# Mutating a minibinder against a bdelloid MAP kinase

The target was a mitogen-activated protein kinase from Bdelloidea.

Target sequence: MTANIKSQGEWYTTDCGRAQFTLPVRYQNLVPIGDGAFGVVIRATDTETGKYVAIKKIFHPFRSQMYAKRTYRRLRLLMYLNHPDAQVVQLYNVFTPEKNIDDFQTLYFVLNYVDYDLFRVIKRNVPFTEDQIKYIIYSLLRGLKFIHSAGIFHRELKPSNIGMDKNTNITVSY

Starting binder: SDRDPVELAESLRRRVEEASAAAGEGEVRKINVLYIYQKAAKVEVAAGDDSEELREFARDIERGLR

Here is the predicted structure of the unmutated complex.
């Protein structure tokens, strides 16, 4: 039996996919799930809840004025839109392994994980009933309405930015 | 707020750190958000940018501490 005083504050560094991740030990079993211009995304198991999460490593979050604006705009949106009924991506955690603000260059967002995205579902020709299609479309419109009501235009609304779980519940990423 | 975003961020950081000495995981997230804000403000001030957007974010953080 291991008794780690303050073990939930311990960190580790490992490679996952094309990037290095420095994470609290609560996040284990890392699997690469995506790359983008904004960052690299992996799936992890949160050992404190037993559930999957998505961890996004943000590229160059403070490299310049432009990057810094994009970073805090994204964070502000995630915090404002963090409502489970909004069909929008949920922010669970945010952290950096650096302790000094002058050294601060590594940033992670922990987000809800969804099993599928709409792009892959469409490519597989998954058969949906008419009621399922109506629910998917209705849920997507509710998510977009919520995002737009916060004064946000979603520039990259495309099937790969639309997550879906096994019950056809929609999560819009932005 | 009419305060300098860097000064506001530093004041909020100290208050959150003091409050979080005995706090749970929810307060750790708030500290991390404040730390990100402080870094972003520092970069923008150094570049000569003092946007109302950044001040609005600071006010949102401050409201969340109350």
């Amino acid at each position: 039996m291991t008794a780690n005083i303050k073990s939930q504050g311990e960190w580790y560094t490992t490679d996952c996919g094309r990037a290095q991740f420095t994470l609290p030990v609560r996040y284990q079993n890392l699997v690469p799930i995506g790359d983008g211009a904004f960052g690299v995304v992996i799936r992890a198991t949160d050992t404190e809840t037993g559930k999957y999460v998505a961890i996004k490593k943000i590229f160059h979050p403070f490299r310049s004025q432009m990057y810094a604006k994009r970073t805090y705009r994204r964070l502000r949106l995630l915090m404002y839109l963090n409502h489970p009924d909004a069909q929008v991506v949920q922010l669970y955690n945010v952290f950096t392994p650096e302790k000094n603000i002058d050294d601060f260059q590594t940033l992670y967002f922990v987000l809800n994980y969804v099993d599928y995205d709409l792009f892959r579902v469409i490519k597989r020709n998954v058969p949906f009933t008419e009621d399922q299609i109506k629910y998917i479309i209705y849920s997507l419109l509710r998510g977009l309405k919520f995002i737009h009501s916060a004064g946000i235009f979603h520039r990259e609304l495309k099937p790969s930015n639309i997550g879906m779980d096994k019950n056809t519940n929609i999560t819009v990423s932005y | 707020s009419d305060r300098d975003p860097v000064e506001l961020a530093e004041s909020l950081r100290r208050r959150v750190e003091e409050a979080s000495a005995a706090a749970g995981e929810g307060e750790v997230r708030k500290i991390n958000v404040l730390y990100i804000y402080q870094k972003a403000a520092k970069v923008e001030v150094a570049a000569g940018d003092d946007s109302e957007e950044l001040r609005e974010f600071a006010r949102d953080i401050e409201r969340g501490l109350r």

Every structure and binding effect described here was predicted by computation rather than measured.

## Mutant 1

Binder valine 33, which touched target Leu75 and Met79, was changed to tryptophan, and serine 51, hydrogen-bonded to target Tyr72, to leucine. With both introduced, the predicted verdict for binding was impairment. No reliable complex emerged, possibly because tryptophan overfilled a small hydrophobic site.

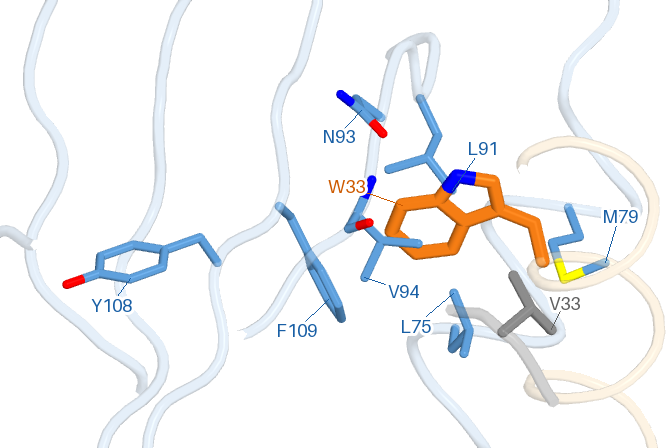
Valine 33 to tryptophan, overlaid on the earlier pose near target Leu75 and Met79, with the old side chain gray, the new orange and the target blue. Dashes in these pictures mark polar contacts in a single prediction; the text follows the consensus of the predictions, so the two can differ.

## Mutant 2

Glutamate 44, against target Lys69 and Tyr72, became lysine, and glutamate 56, salt-bridged to target Arg76, became aspartate. Predicted affinity stood below that of the current lead, the starting design. The placement was uncertain, but lysine may have repelled target Lys69.

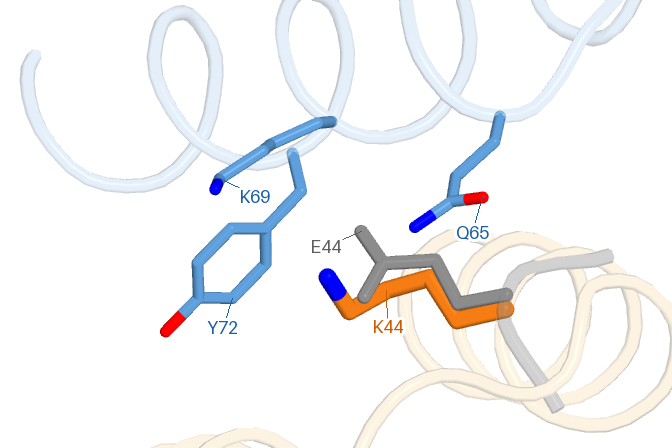
Glutamate 44 to lysine, beside target Gln65, Lys69 and Tyr72.

## Mutant 3

Valine 33 to serine and glutamate 56 to lysine altered residues facing target Leu75 and Arg76, respectively. The mutant was expected to bind less avidly than the current lead. It found no convincing pose; lost hydrophobic packing and charge repulsion were both plausible causes.

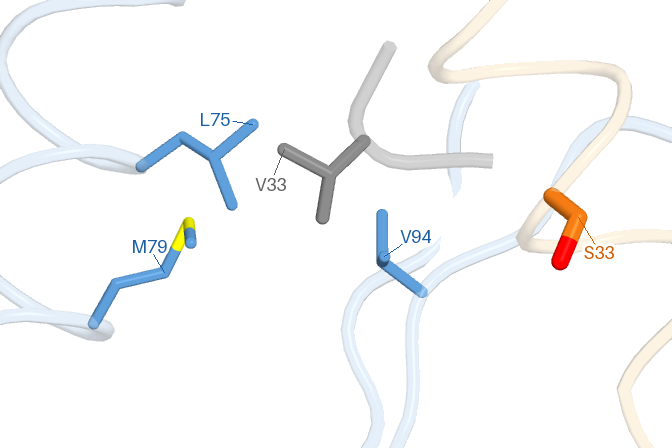
Valine 33 to serine, overlaid near target Leu75, Met79 and Val94.

## Mutant 4

In helix 3, glutamate 53 to tyrosine and glutamate 56 to tryptophan replaced the salt-bridge partners of target Arg73 and Arg76. The prediction was a poorer binder than the current lead. Its contacts were unresolved, but neutral rings could not have kept those salt bridges.

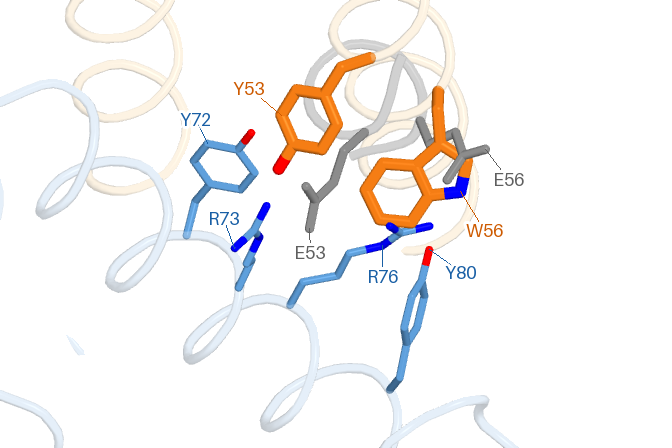
Glutamate 53 to tyrosine and glutamate 56 to tryptophan, overlaid near target Arg73 and Arg76.

## Mutant 5

Alanine 40, resting on target Tyr72, became glutamate, and arginine 63, grazing target Tyr80, became valine. With this pair, the computed verdict was impaired binding. No dependable pose resulted, perhaps because burying a charge at position 40 was costly.

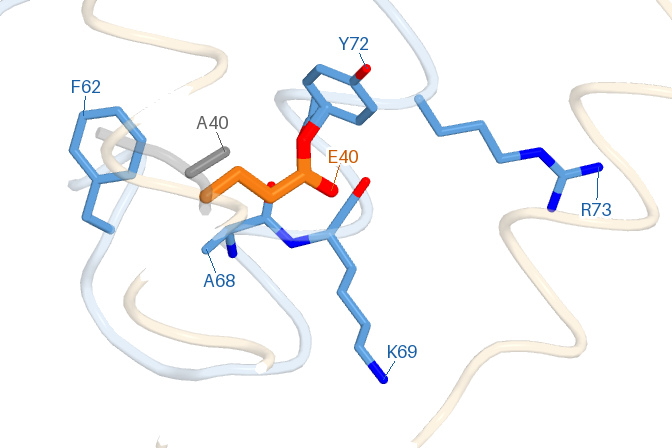
Alanine 40 to glutamate, near target Ala68, Lys69 and Tyr72.

## Mutant 6

Asparagine 32, hydrogen-bonded to the backbone of target Val94, became valine. Phenylalanine 57, against target Tyr72, Leu75, Arg76 and Met79, became glutamine. Modelled affinity fell below that of the current lead. The geometry was uncertain, though valine's inability to form that side-chain hydrogen bond may have contributed.

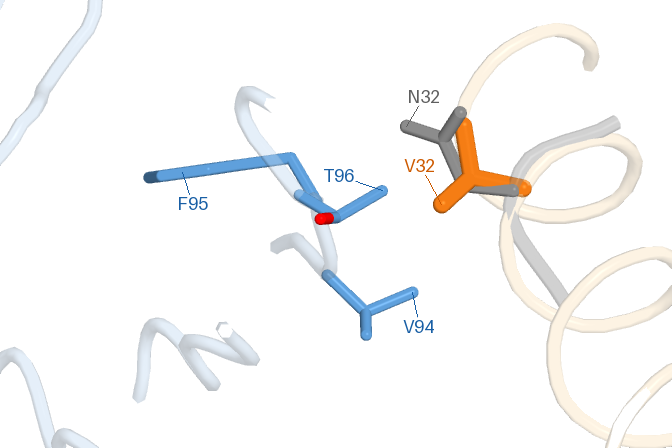
Asparagine 32 to valine, overlaid near target Val94 and Phe95.

## Mutant 7

Lysine 39, which lay against target Phe62 and Phe104 and hydrogen-bonded to the Ile101 backbone, became valine. Glutamate 44, beside target Lys69 and Tyr72, became tyrosine. The mutant was predicted to bind less avidly than the current lead. It could not be placed reliably; valine probably lacked lysine's reach as well as its polar tip.

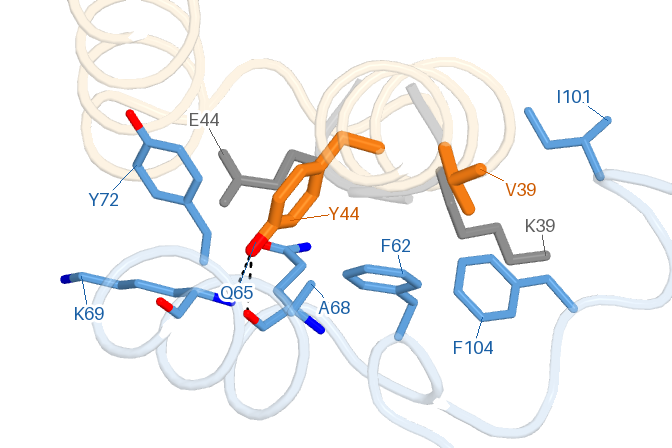
Lysine 39 to valine and glutamate 44 to tyrosine, near target Phe62, Tyr72 and Ile101.

## Mutant 8

Lysine 39 to valine, opposite target Ile101, was now paired with alanine 40 to tryptophan, opposite target Tyr72. Computation suggested a poorer binder than the current lead, still the starting design. No clear pose formed, and crowding at position 40 may have compounded the loss of lysine.

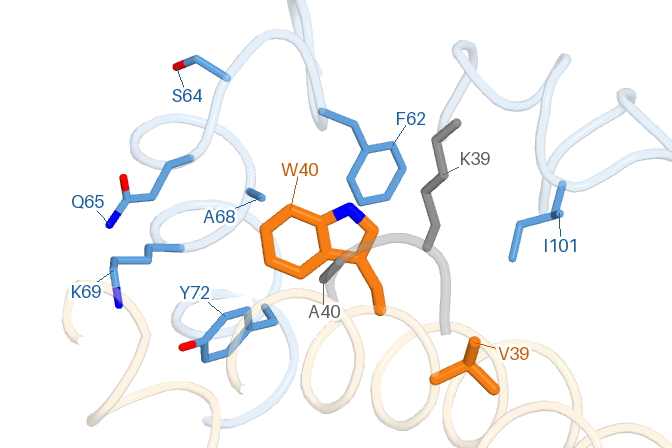
Lysine 39 to valine and alanine 40 to tryptophan, overlaid near target Phe62, Ala68 and Tyr72.

## Mutant 9

Arginine 29 in helix 2, touching target Asn93, became phenylalanine. Loop aspartate 49, hydrogen-bonded to target Gln65 and salt-bridged to Lys69, became histidine. With both introduced, the predicted verdict was improvement, and this mutant became the current lead.

Phe29 lay against target Met79, Leu91, Tyr92, Asn93 and Val94, while His49 kept only packing against Gln65. The ring's coverage of a largely hydrophobic patch offered a plausible explanation, although neither mutation was tested alone.

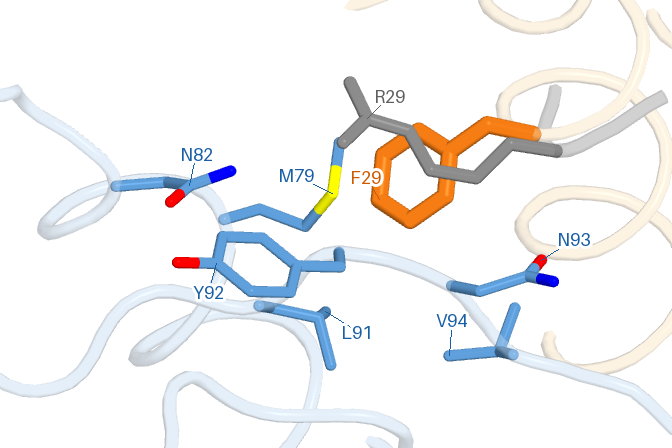
Arginine 29 to phenylalanine, among target Met79, Leu91, Tyr92 and Val94.

## Mutant 10

Isoleucine 36, nestled among target Phe62, Leu75, Val94, Phe104 and Leu107, became valine. So did phenylalanine 57, which now touched target Arg76 and Met79. Predicted affinity stood far above that of the current lead, and both mutations were carried forward.

Val36 kept its neighbors except Val94, which binder Val33 picked up, and Val57 met target Tyr72. Binder Ser20 gained a backbone hydrogen bond to target Lys6, and binder Val28 reached target Gln8. The smaller side chains may together have let the helices settle more favorably.

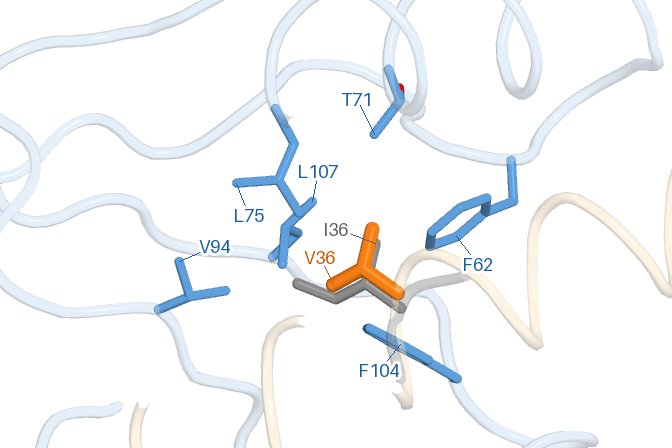
Isoleucine 36 to valine, among target Phe62, Leu75, Phe104 and Leu107.

## Mutant 11

Alanine 21, brushing target Lys6, and valine 28, against target Lys6 and Gln8, both became tryptophan. The mutant was expected to bind far less avidly than the current lead. The rings instead met target Met1 and Ser7, respectively, and binder Ser20 lost its bond to Lys6. Their bulk probably displaced the target's N-terminal segment.

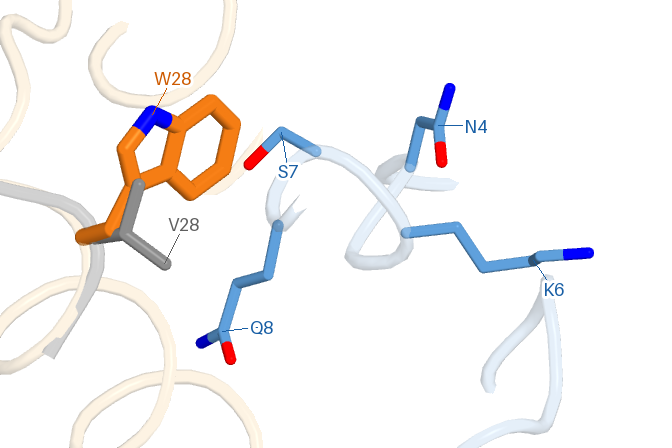
Valine 28 to tryptophan, near target Lys6, Ser7 and Gln8.

## Mutant 12

Alanine 47, touching target Gln65, became glycine, and glutamate 56, now bridging target Arg73 and Arg76, became aspartate. The prediction was a much poorer binder than the current lead. No trustworthy complex emerged. Glycine may have destabilized helix 2, or aspartate may have fallen short of the arginines.

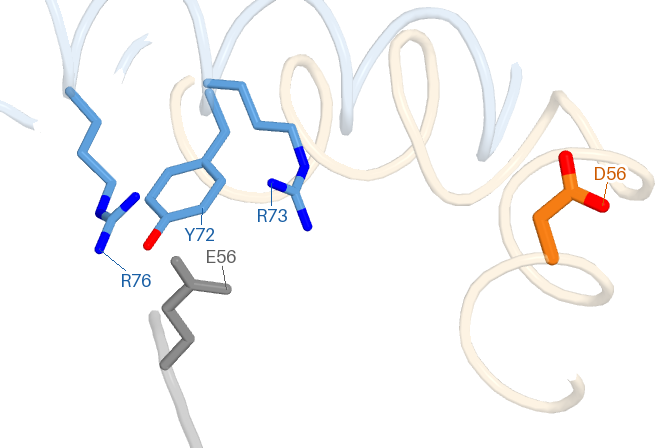
Glutamate 56 to aspartate, overlaid near target Arg73 and Arg76.

## Mutant 13

Valine 36, in the pocket around target Phe62 and Leu75, reverted to isoleucine, and tyrosine 37, against target Tyr72 and Leu75, became valine. With these mutations, the computed verdict was severely impaired binding.

Ile36 traded target Phe62 for Val94, Val37 made no lasting contact, and binder Ser20 and Val28 lost hold of target Lys6. Either added bulk at 36 or the missing ring at 37 could have unseated the binder.

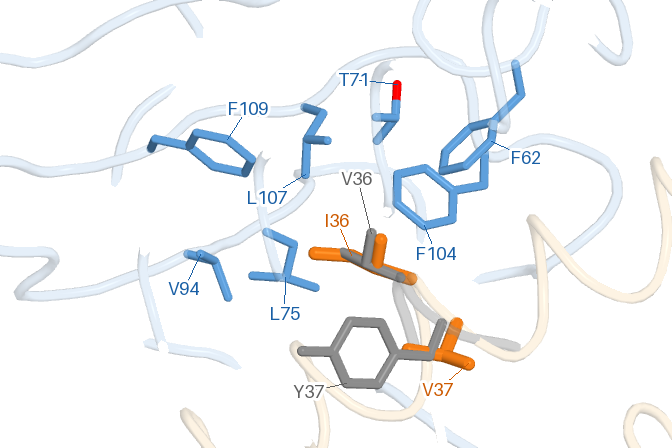
Valine 36 to isoleucine and tyrosine 37 to valine, near target Phe62, Leu75 and Val94.

## Mutant 14

Tyrosine 37, on target Tyr72 and Leu75, became arginine, and valine 43, on target Ala68, became leucine. Predicted affinity stood far below that of the current lead. The pose was undetermined, but arginine may have been unwelcome near target Leu75 and Arg76, or leucine too large.

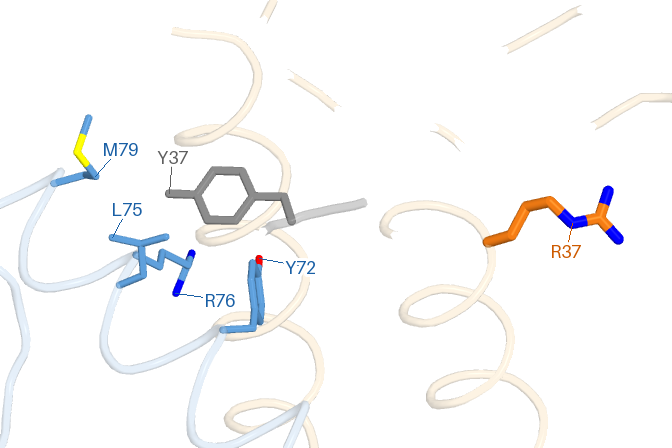
Tyrosine 37 to arginine, overlaid near target Tyr72, Leu75 and Arg76.

## Mutant 15

Valine 33, contacting target Leu75, Met79 and Val94, became threonine, and tyrosine 37, contacting target Tyr72 and Leu75, became histidine. The mutant was expected to bind far less avidly than the current lead. Contacts could not be assigned, though greater polarity probably suited this hydrophobic patch poorly.

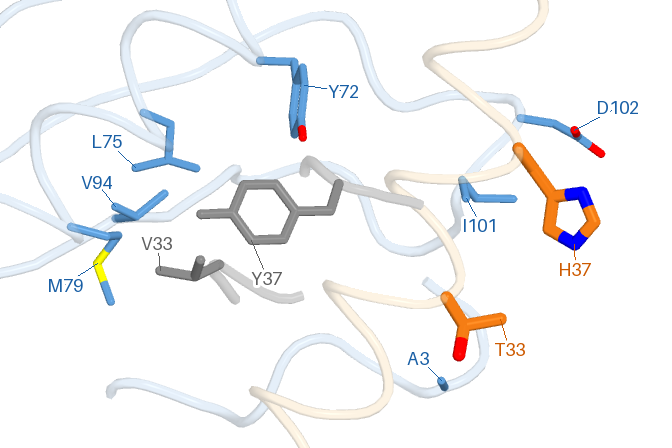
Valine 33 to threonine and tyrosine 37 to histidine, overlaid near target Tyr72, Leu75 and Met79.

## Mutant 16

Glutamine 38, skimming target Ile101, became leucine, and glutamate 44, now hydrogen-bonded to target Gln65, became methionine. The prediction was a better binder than the current lead, and both mutations were kept.

Leu38 settled against target Ile101, and Met44 against target Lys69 and Tyr72. Binder Arg13 and Glu53 gained salt bridges to target Asp102 and Lys69, respectively, while binder Glu56 lost its bridge to Arg73. Added nonpolar packing at either site probably helped.

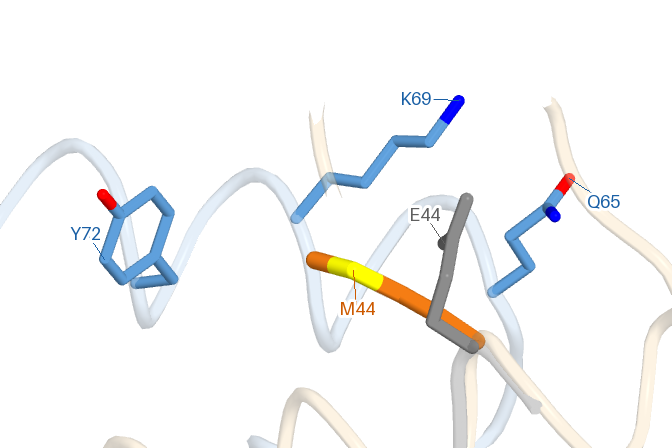
Glutamate 44 to methionine, beside target Gln65, Lys69 and Tyr72.

## The final design

Mutant 16 was the best overall, with predicted binding far better than the start. It combined the mutations of mutants 9, 10 and 16.

Final binder: SDRDPVELAESLRRRVEEASAAAGEGEVFKINVLYVYLKAAKVMVAAGHDSEELREVARDIERGLR

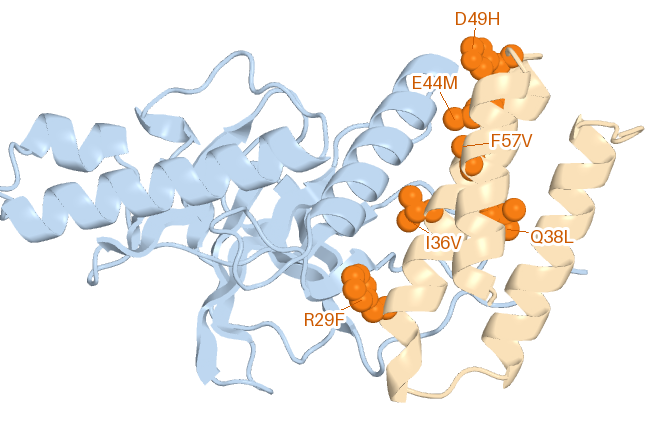
The final complex, with the target pale blue, the binder pale orange and side chains differing from the start as orange spheres.

## What this target wants

The predictions favored a hydrophobic face on binder helix 2: an aromatic ring at 29, compact valines at 33 and 36, and tyrosine at 37, together covering the surface around target Leu75, Met79 and Val94. Leucine at 38, flexible methionine at 44 and small valine at 57 in helix 3 extended the packing.

They also favored keeping polar anchors: binder Asn32 and Lys39 for the target backbone, and glutamates at 53 and 56 for target Lys69, Arg73 and Arg76. They disfavored tryptophan at 21, 28, 33 or 40, polar residues at 33, charge at 40, glycine at 47, and replacement of Tyr37 or Glu56. Because the mutations came in pairs, each single-position preference remained an inference.